The target is a bacterial dTDP-4-dehydrorhamnose 3,5-epimerase.

Target sequence: MGSLISADDMPGVELIRLKSYPDSRGRFLETFRQNWFPGRPTMLQGNRSDSQANVLRGLHFHTKQSDYWYVPQGYVYVGLADLRRGSPTEGKIVGLELGKEDLGLYIPPGVAHGYYAPVAATMTYQVDFYYDNSDEFGVAWDDPELQIPWPLTGGAPILSDRDLANPRVAELDRETIPAYAELPACAF

Starting binder sequence: SKDEKFLDELETENGKYVVVGYYNEKTGLVRLNVYSVEDGELKYLFTFQVDDKEEAKKTMKRLVKRLN

Predicted structure:
Amino acid sequence: MGSLISADDMPGVELIRLKSYPDSRGRFLETFRQNWFPGRPTMLQGNRSDSQANVLRGLHFHTKQSDYWYVPQGYVYVGLADLRRGSPTEGKIVGLELGKEDLGLYIPPGVAHGYYAPVAATMTYQVDFYYDNSDEFGVAWDDPELQIPWPLTGGAPILSDRDLANPRVAELDRETIPAYAELPACAF
Amino acid sequence: SKDEKFLDELETENGKYVVVGYYNEKTGLVRLNVYSVEDGELKYLFTFQVDDKEEAKKTMKRLVKRLN
Repeated sequence: MGSLISADDMPGVELIRLKSYPDSRGRFLETFRQNWFPGRPTMLQGNRSDSQANVLRGLHFHTKQSDYWYVPQGYVYVGLADLRRGSPTEGKIVGLELGKEDLGLYIPPGVAHGYYAPVAATMTYQVDFYYDNSDEFGVAWDDPELQIPWPLTGGAPILSDRDLANPRVAELDRETIPAYAELPACAF
Repeated sequence: SKDEKFLDELETENGKYVVVGYYNEKTGLVRLNVYSVEDGELKYLFTFQVDDKEEAKKTMKRLVKRLN
């Protein structure tokens, strides 16, 4: 399965086209297969979030966990920021949309991620670790050093109290941020 | 966006992708938007943001070569 995002864009991130099978009733598609990601860790837990219009969630990052995202209803704008220390794309930003096209997004550890819902949307995501509060870190969604180009359609976006309080990258303890060279090969 | 000026546009030799660069005069950053050409329409795929116009020139060439 080829990725629309290459290692030169942001190592370990994959954006893949999903195969849809339409008929008169609607359509069928497989949203995930483990063997689409050979060598990557096995996904262990599935989650769902439903967001009202104008909701923004993130930015979050993990030191161990990878995420796989699929939007079955509505659409979102996704912001990714490479925080991995020493990464060839350290500090770089990728933006993309999920839900308008049938796409799946794989996010490795150390890549900060969030999404904005211009319309009500459902996000489903699978992760390769059971929930671990000690591996849940945040970065400010509006960090001026990141400059994620959120397509805000209303007034101020709606965030949780936690996400509103996320630190800027400059305020993070650098030891919290994963070192690119120390990440396991299966994160790529 | 309102603060951004068109910088450049390149298409792949296979005609299937277009990369468009926009320069932000306030931040100095360049957004490189990648679109697929499907049924005669541009469909947005992703944006790669780079630090300045010179990096943008190199990155646009890399993107069109890879997507070709």

All structures and binding outcomes here come from computed models of the complex, not from measurements.

If you try R62K in the binder, what outcome would you anticipate? Prediction: a large decline. On the binder's helix, R62 rests against target D8 and forms a salt bridge with D9. Lysine keeps the charge, yet the candidate has no reliably modelled binding mode, suggesting that arginine's reach or broad tip matters.

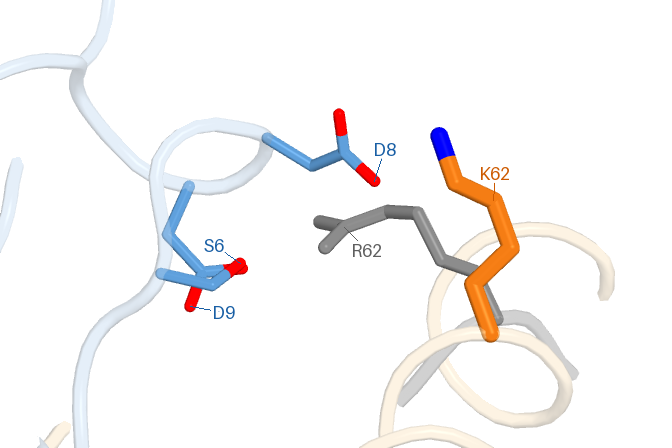
R62K near target S6, D8 and D9, with the old side chain gray, the new one orange and target residues blue. Each close-up shows one of several predicted models, with close polar atoms joined by dashes; a bond that most other predictions lack is treated as absent in the text.

Should D51K be considered a downgrade from the working design, still the starting sequence? Prediction: yes, a downgrade. Binder loop residue D51 pairs with target K92, whereas lysine finds no stable partner. Replacing an attraction with a like charge probably explains the loss.

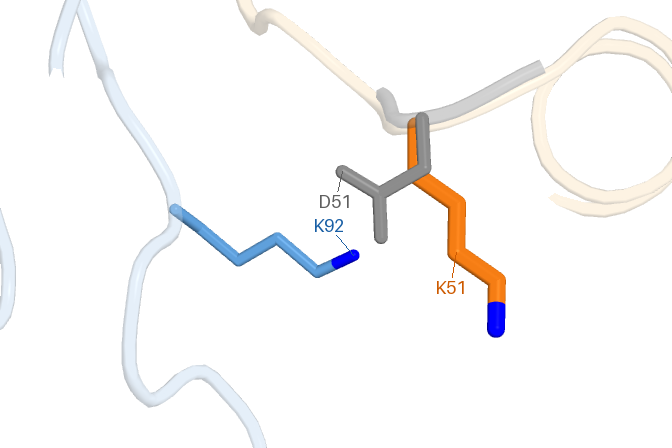
D51K beside target K92.

Do E38G, L45F, F46E and R66E together weaken or strengthen the association? Prediction: they weaken it. The binder docks differently. Its position 38 loses a salt bridge to target R17, while 46 leaves I5 for M1 and R17. Position 45 shifts from target L4 to S6 and A7, and 66 gives up L4, S6 and D9, only grazing M1. No single mutation can be blamed.

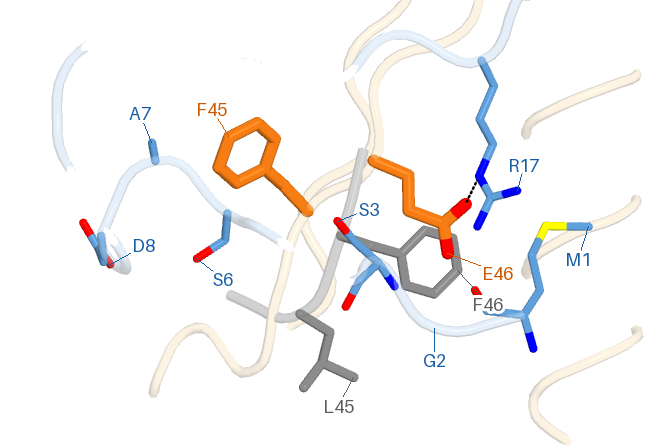
F46E and L45F near target M1, S6, A7 and R17, with the old binder laid onto the new pose.

What would you expect from E38M? Prediction: a decline. E38, on the binder's third strand, pairs with target R17 but lies near the like-charged E101. Methionine only brushes E101, and binder K43 loses its own salt bridge there. A charged side chain may suit this charged patch better.

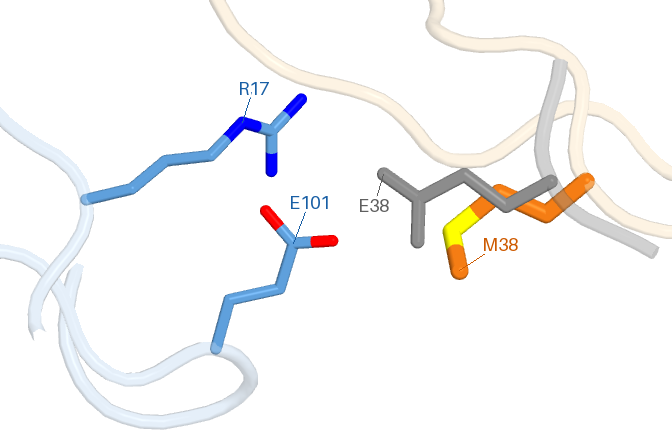
E38M with target R17 and E101.

Is E55Q a step down from the working design? Prediction: yes, a step down. Helix residue E55 forms a salt bridge with target K92, while the similarly sized but neutral glutamine makes no lasting contact. Packing shifts elsewhere too, but the lost charge is the likeliest cause.

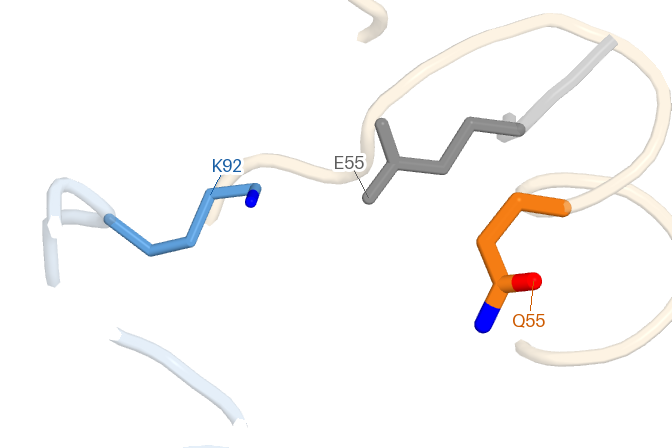
E55Q beside target K92.

Does R66Q loosen or tighten binding? Prediction: it loosens it. From the binder's helix, R66 hydrogen-bonds to target S6 and the L4 backbone and pairs with D9. Glutamine hydrogen-bonds to S6 and D9, but apparently cannot make up for the lost backbone bond and salt bridge.

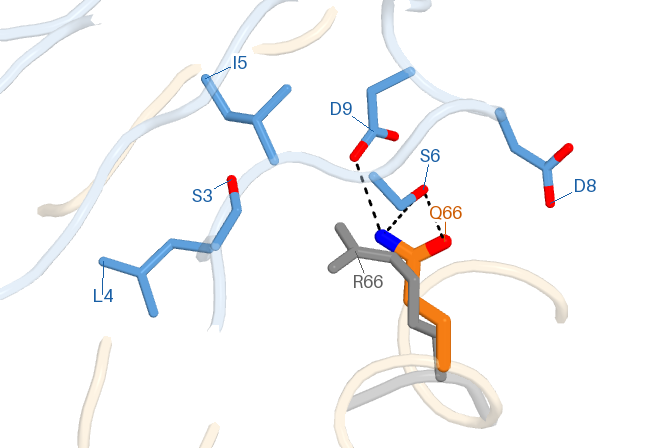
R66Q along target S3 to D9.

If you try L45W, how should binding respond? Prediction: a steep decline. L45, on the binder's fourth strand, nestles against target L4. With tryptophan, no dependable complex emerges, perhaps because the large ring does not fit.

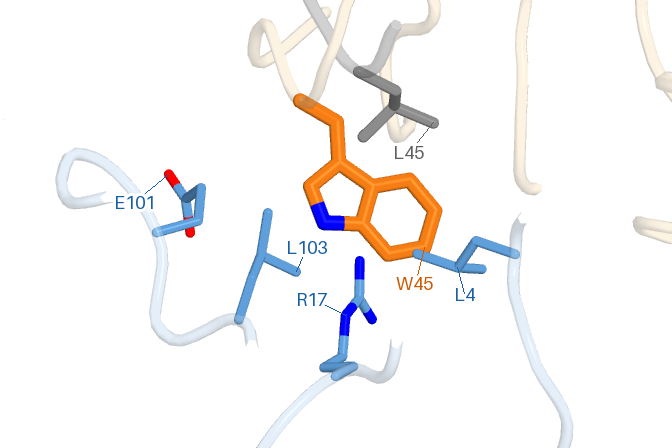
L45W near target L4, R17, E101 and L103.

Would L45M count as a downgrade? Prediction: yes, a large one. Methionine is hydrophobic and close to leucine in size, yet the docking again becomes uncertain. Bulk alone therefore seems an incomplete explanation, and leucine's branched shape may matter beside target L4.

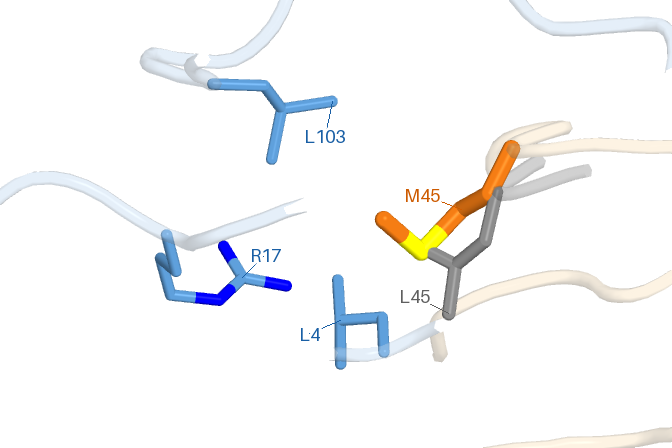
L45M near target L4, R17 and L103.

Does F48I weaken or strengthen the association? Prediction: it strengthens it. On the fourth strand, F48 lies against target D9, K92 and V94, and isoleucine keeps D9 and V94. Binder K43, Y44 and F46 gain packing on target E101, Y77 and L96, respectively. The smaller, strand-favoring residue may let the whole strand settle better. F48I enters the working design.

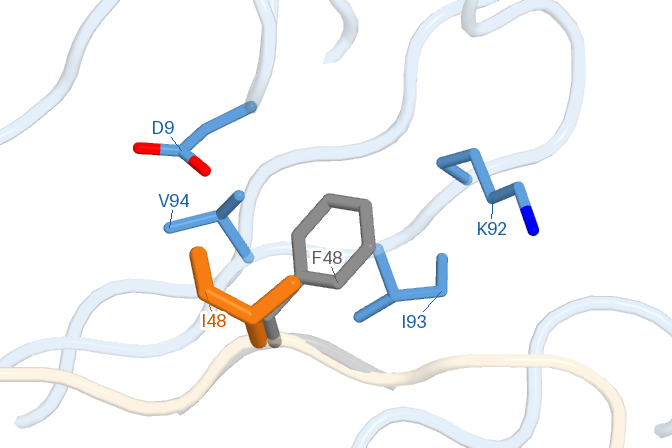
F48I with target D9, K92, I93 and V94.

What would you anticipate from Y44M? Prediction: a large decline. Y44, on the same strand, covers target Y77, L96 and E97 and hydrogen-bonds to the G95 backbone. Methionine yields no trustworthy placement of the binder, hinting that this surface needs a flat ring.

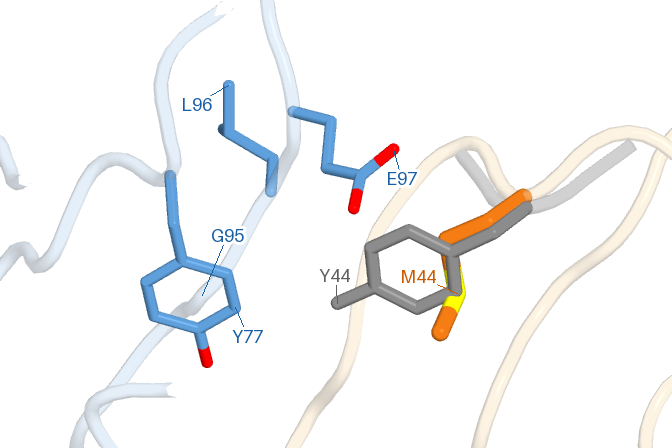
Y44M with target Y77, G95, L96 and E97.

Is the candidate combining R31L, E38K, Y44F and R66H a downgrade? Prediction: no, an upgrade. Binder L31 keeps arginine's contact with target P149, while K38 loses the R17 salt bridge. F44 preserves the ring's packing without the hydrogen bond. H66 gives up target D9 and the L4 backbone, but still touches S6 and bonds to the S3 backbone.

Elsewhere, binder S36 and R62 gain hydrogen bonds to target E101 and S6, respectively, and binder L67 meets target L4, while K43 loses its pairing with E101. Credit cannot be divided among the mutations, and all four carry forward.

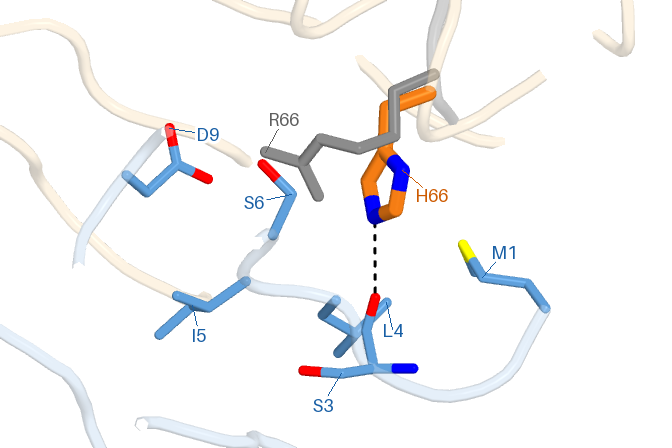
R66H near target S3, L4, S6 and D9.

Does K43H make binding weaker or stronger? Prediction: stronger. At this fourth-strand position, both lysine and histidine merely skim target E101, but binder K38 now forms a salt bridge with it. Removing a neighboring positive charge may free K38 to pair. The working design takes on K43H.

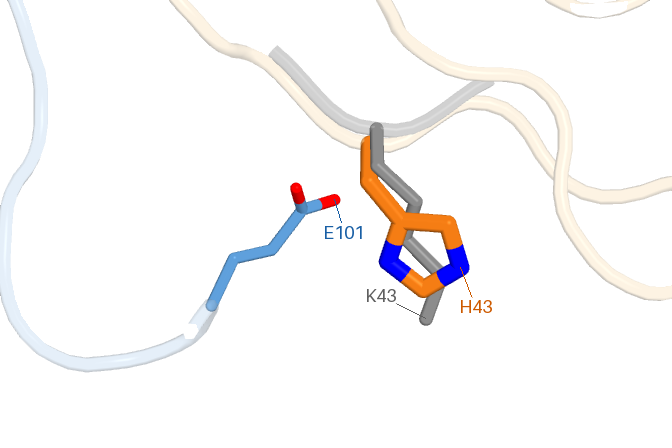
K43H beside target E101.

If you try H66L, what follows for binding? Prediction: a decline. Leucine cannot keep histidine's hydrogen bond to the target S3 backbone and only grazes S3, L4 and S6. Binder Y17 and L67 also lose target L4. Despite gains elsewhere, the helix end seems less well anchored.

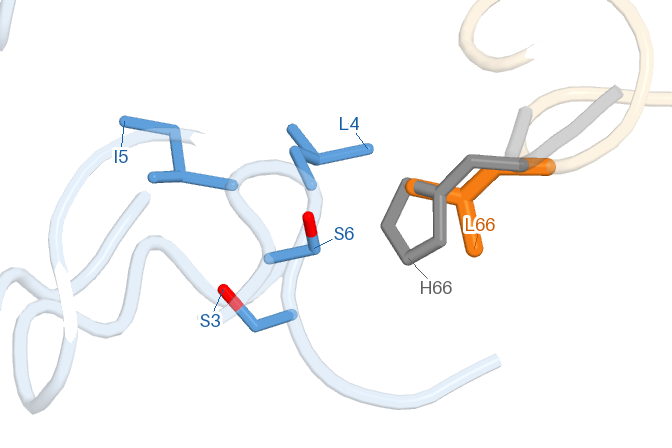
H66L along target S3 to S6.

Should E11K be considered a step backward? Prediction: no, essentially a lateral move. Neither residue at this position on the binder's first strand keeps contact with the target, which probably explains the indifference to charge. The working design retains E11.

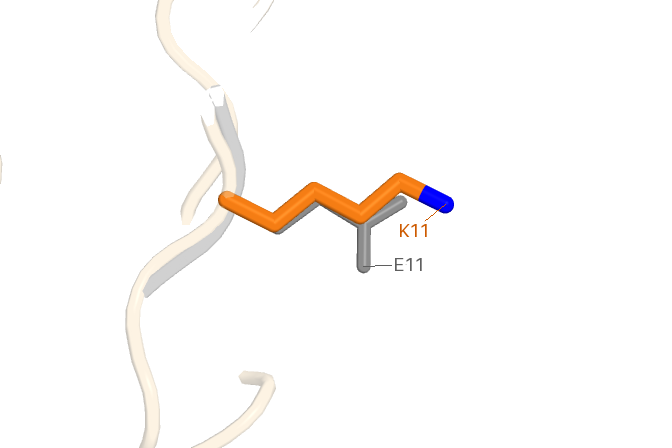
E11K, with no target residue close enough to draw.

Does K2E weaken or strengthen the association? Prediction: it does neither. This loop position at the binder's N-terminus has no regular target partner with either charge, so K2 stays.

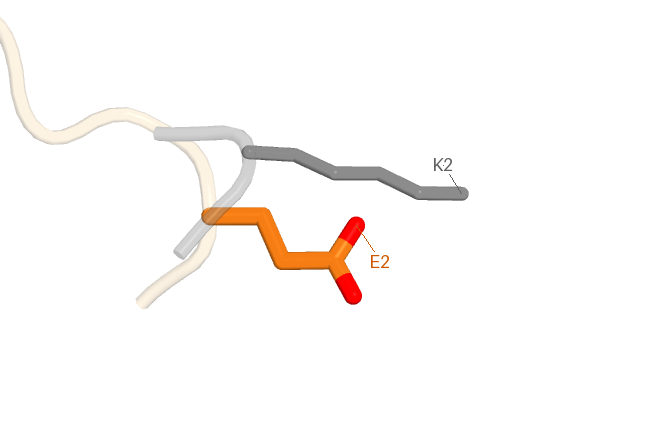
K2E, with no target residue near enough to show.

What outcome would you expect from Q49V? Prediction: essentially no change. On the fourth strand, Q49 lies against target I93. Valine keeps that contact and adds a backbone hydrogen bond to I93 and packing on P149, but binder D51 loses target K92. These effects may cancel, and the mutation is not kept.

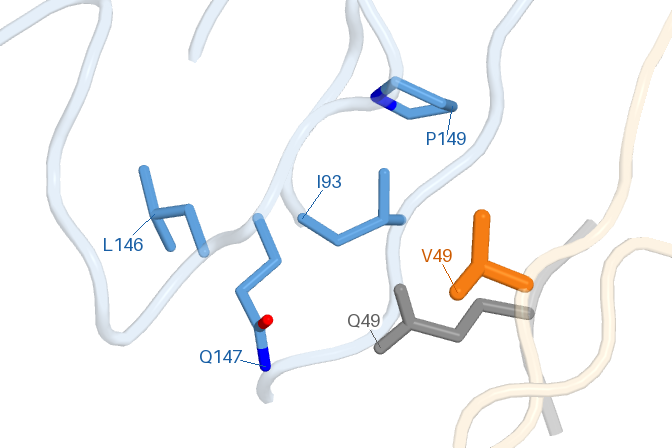
Q49V with target I93, L146, Q147 and P149.

Is K38R a downgrade from the working design? Prediction: no, roughly an even trade. Arginine preserves lysine's salt bridge to target E101 and packs against it, so either positive residue appears to serve. K38 remains.

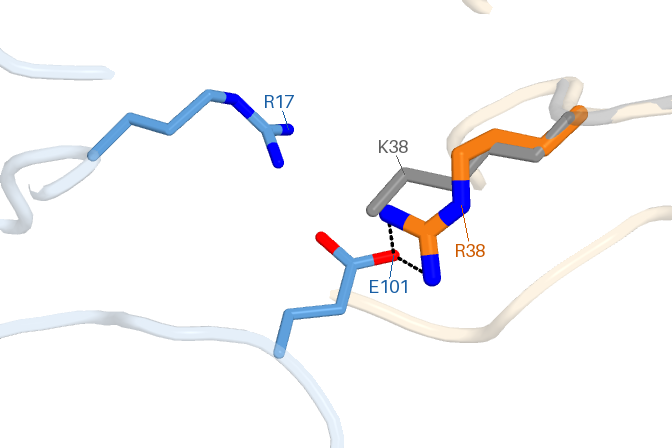
K38R with target R17 and E101.

Does L63Q loosen or tighten binding? Prediction: neither. Both side chains at this helix position make only glancing contact with target D9. Contacts gained with target I93, G95 and Q147 bring no clear benefit, and L63 stays.

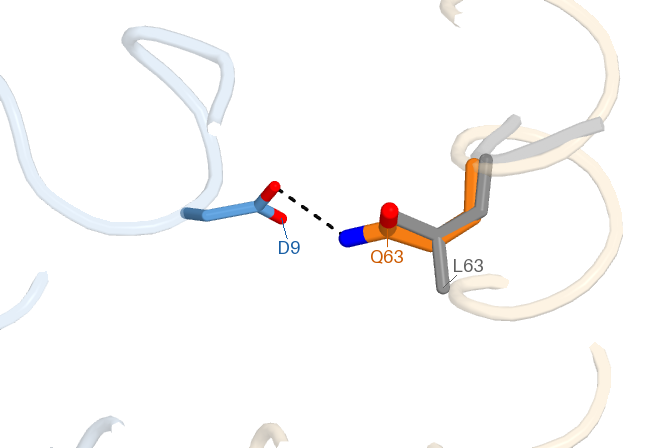
L63Q near target D9.

The best design overall carries R31L, E38K, K43H, Y44F, F48I and R66H. Its interface is confidently modelled, and it is predicted to bind far better than the start.

Final binder sequence: SKDEKFLDELETENGKYVVVGYYNEKTGLVLLNVYSVKDGELHFLFTIQVDDKEEAKKTMKRLVKHLN

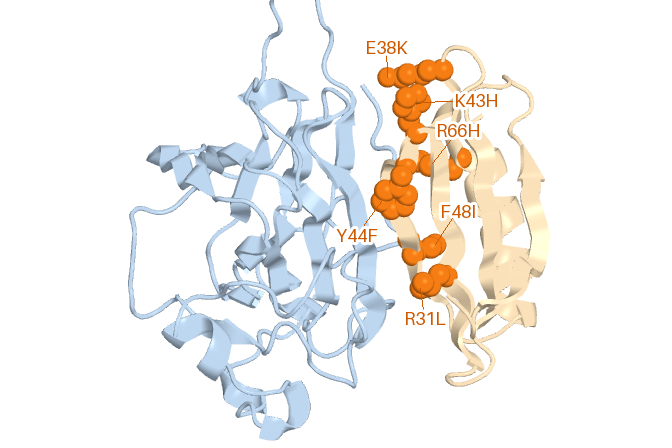
The whole final complex, with the target pale blue, the binder pale orange and side chains that differ from the start as orange spheres.

The predictions favor a binder strand laid along the target's I93 to E97 strand, with backbone hydrogen bonds from binder L45 and T47 to target E97 and G95. That strand does best with an aromatic ring at 44 over target Y77, L96 and E97, leucine at 45, and isoleucine rather than phenylalanine at 48. Binder F46 adds hydrophobic cover for target L4, I5 and L96.

Around this core, the models favor arginine at binder 62 for target D9, and histidine over leucine at 66 for target S3 and S6. They prefer acidic residues at 51 and 55, near target K92, although only D51 pairs with it in the final complex. Beside target E101, they favor lysine or arginine at 38 with histidine at 43.

The mutations to avoid, by these predictions, are above all lysine at 62, methionine at 44 or 45 and tryptophan at 45, followed by methionine at 38, glutamine or leucine at 66, and loss of the negative charge at 51 or 55.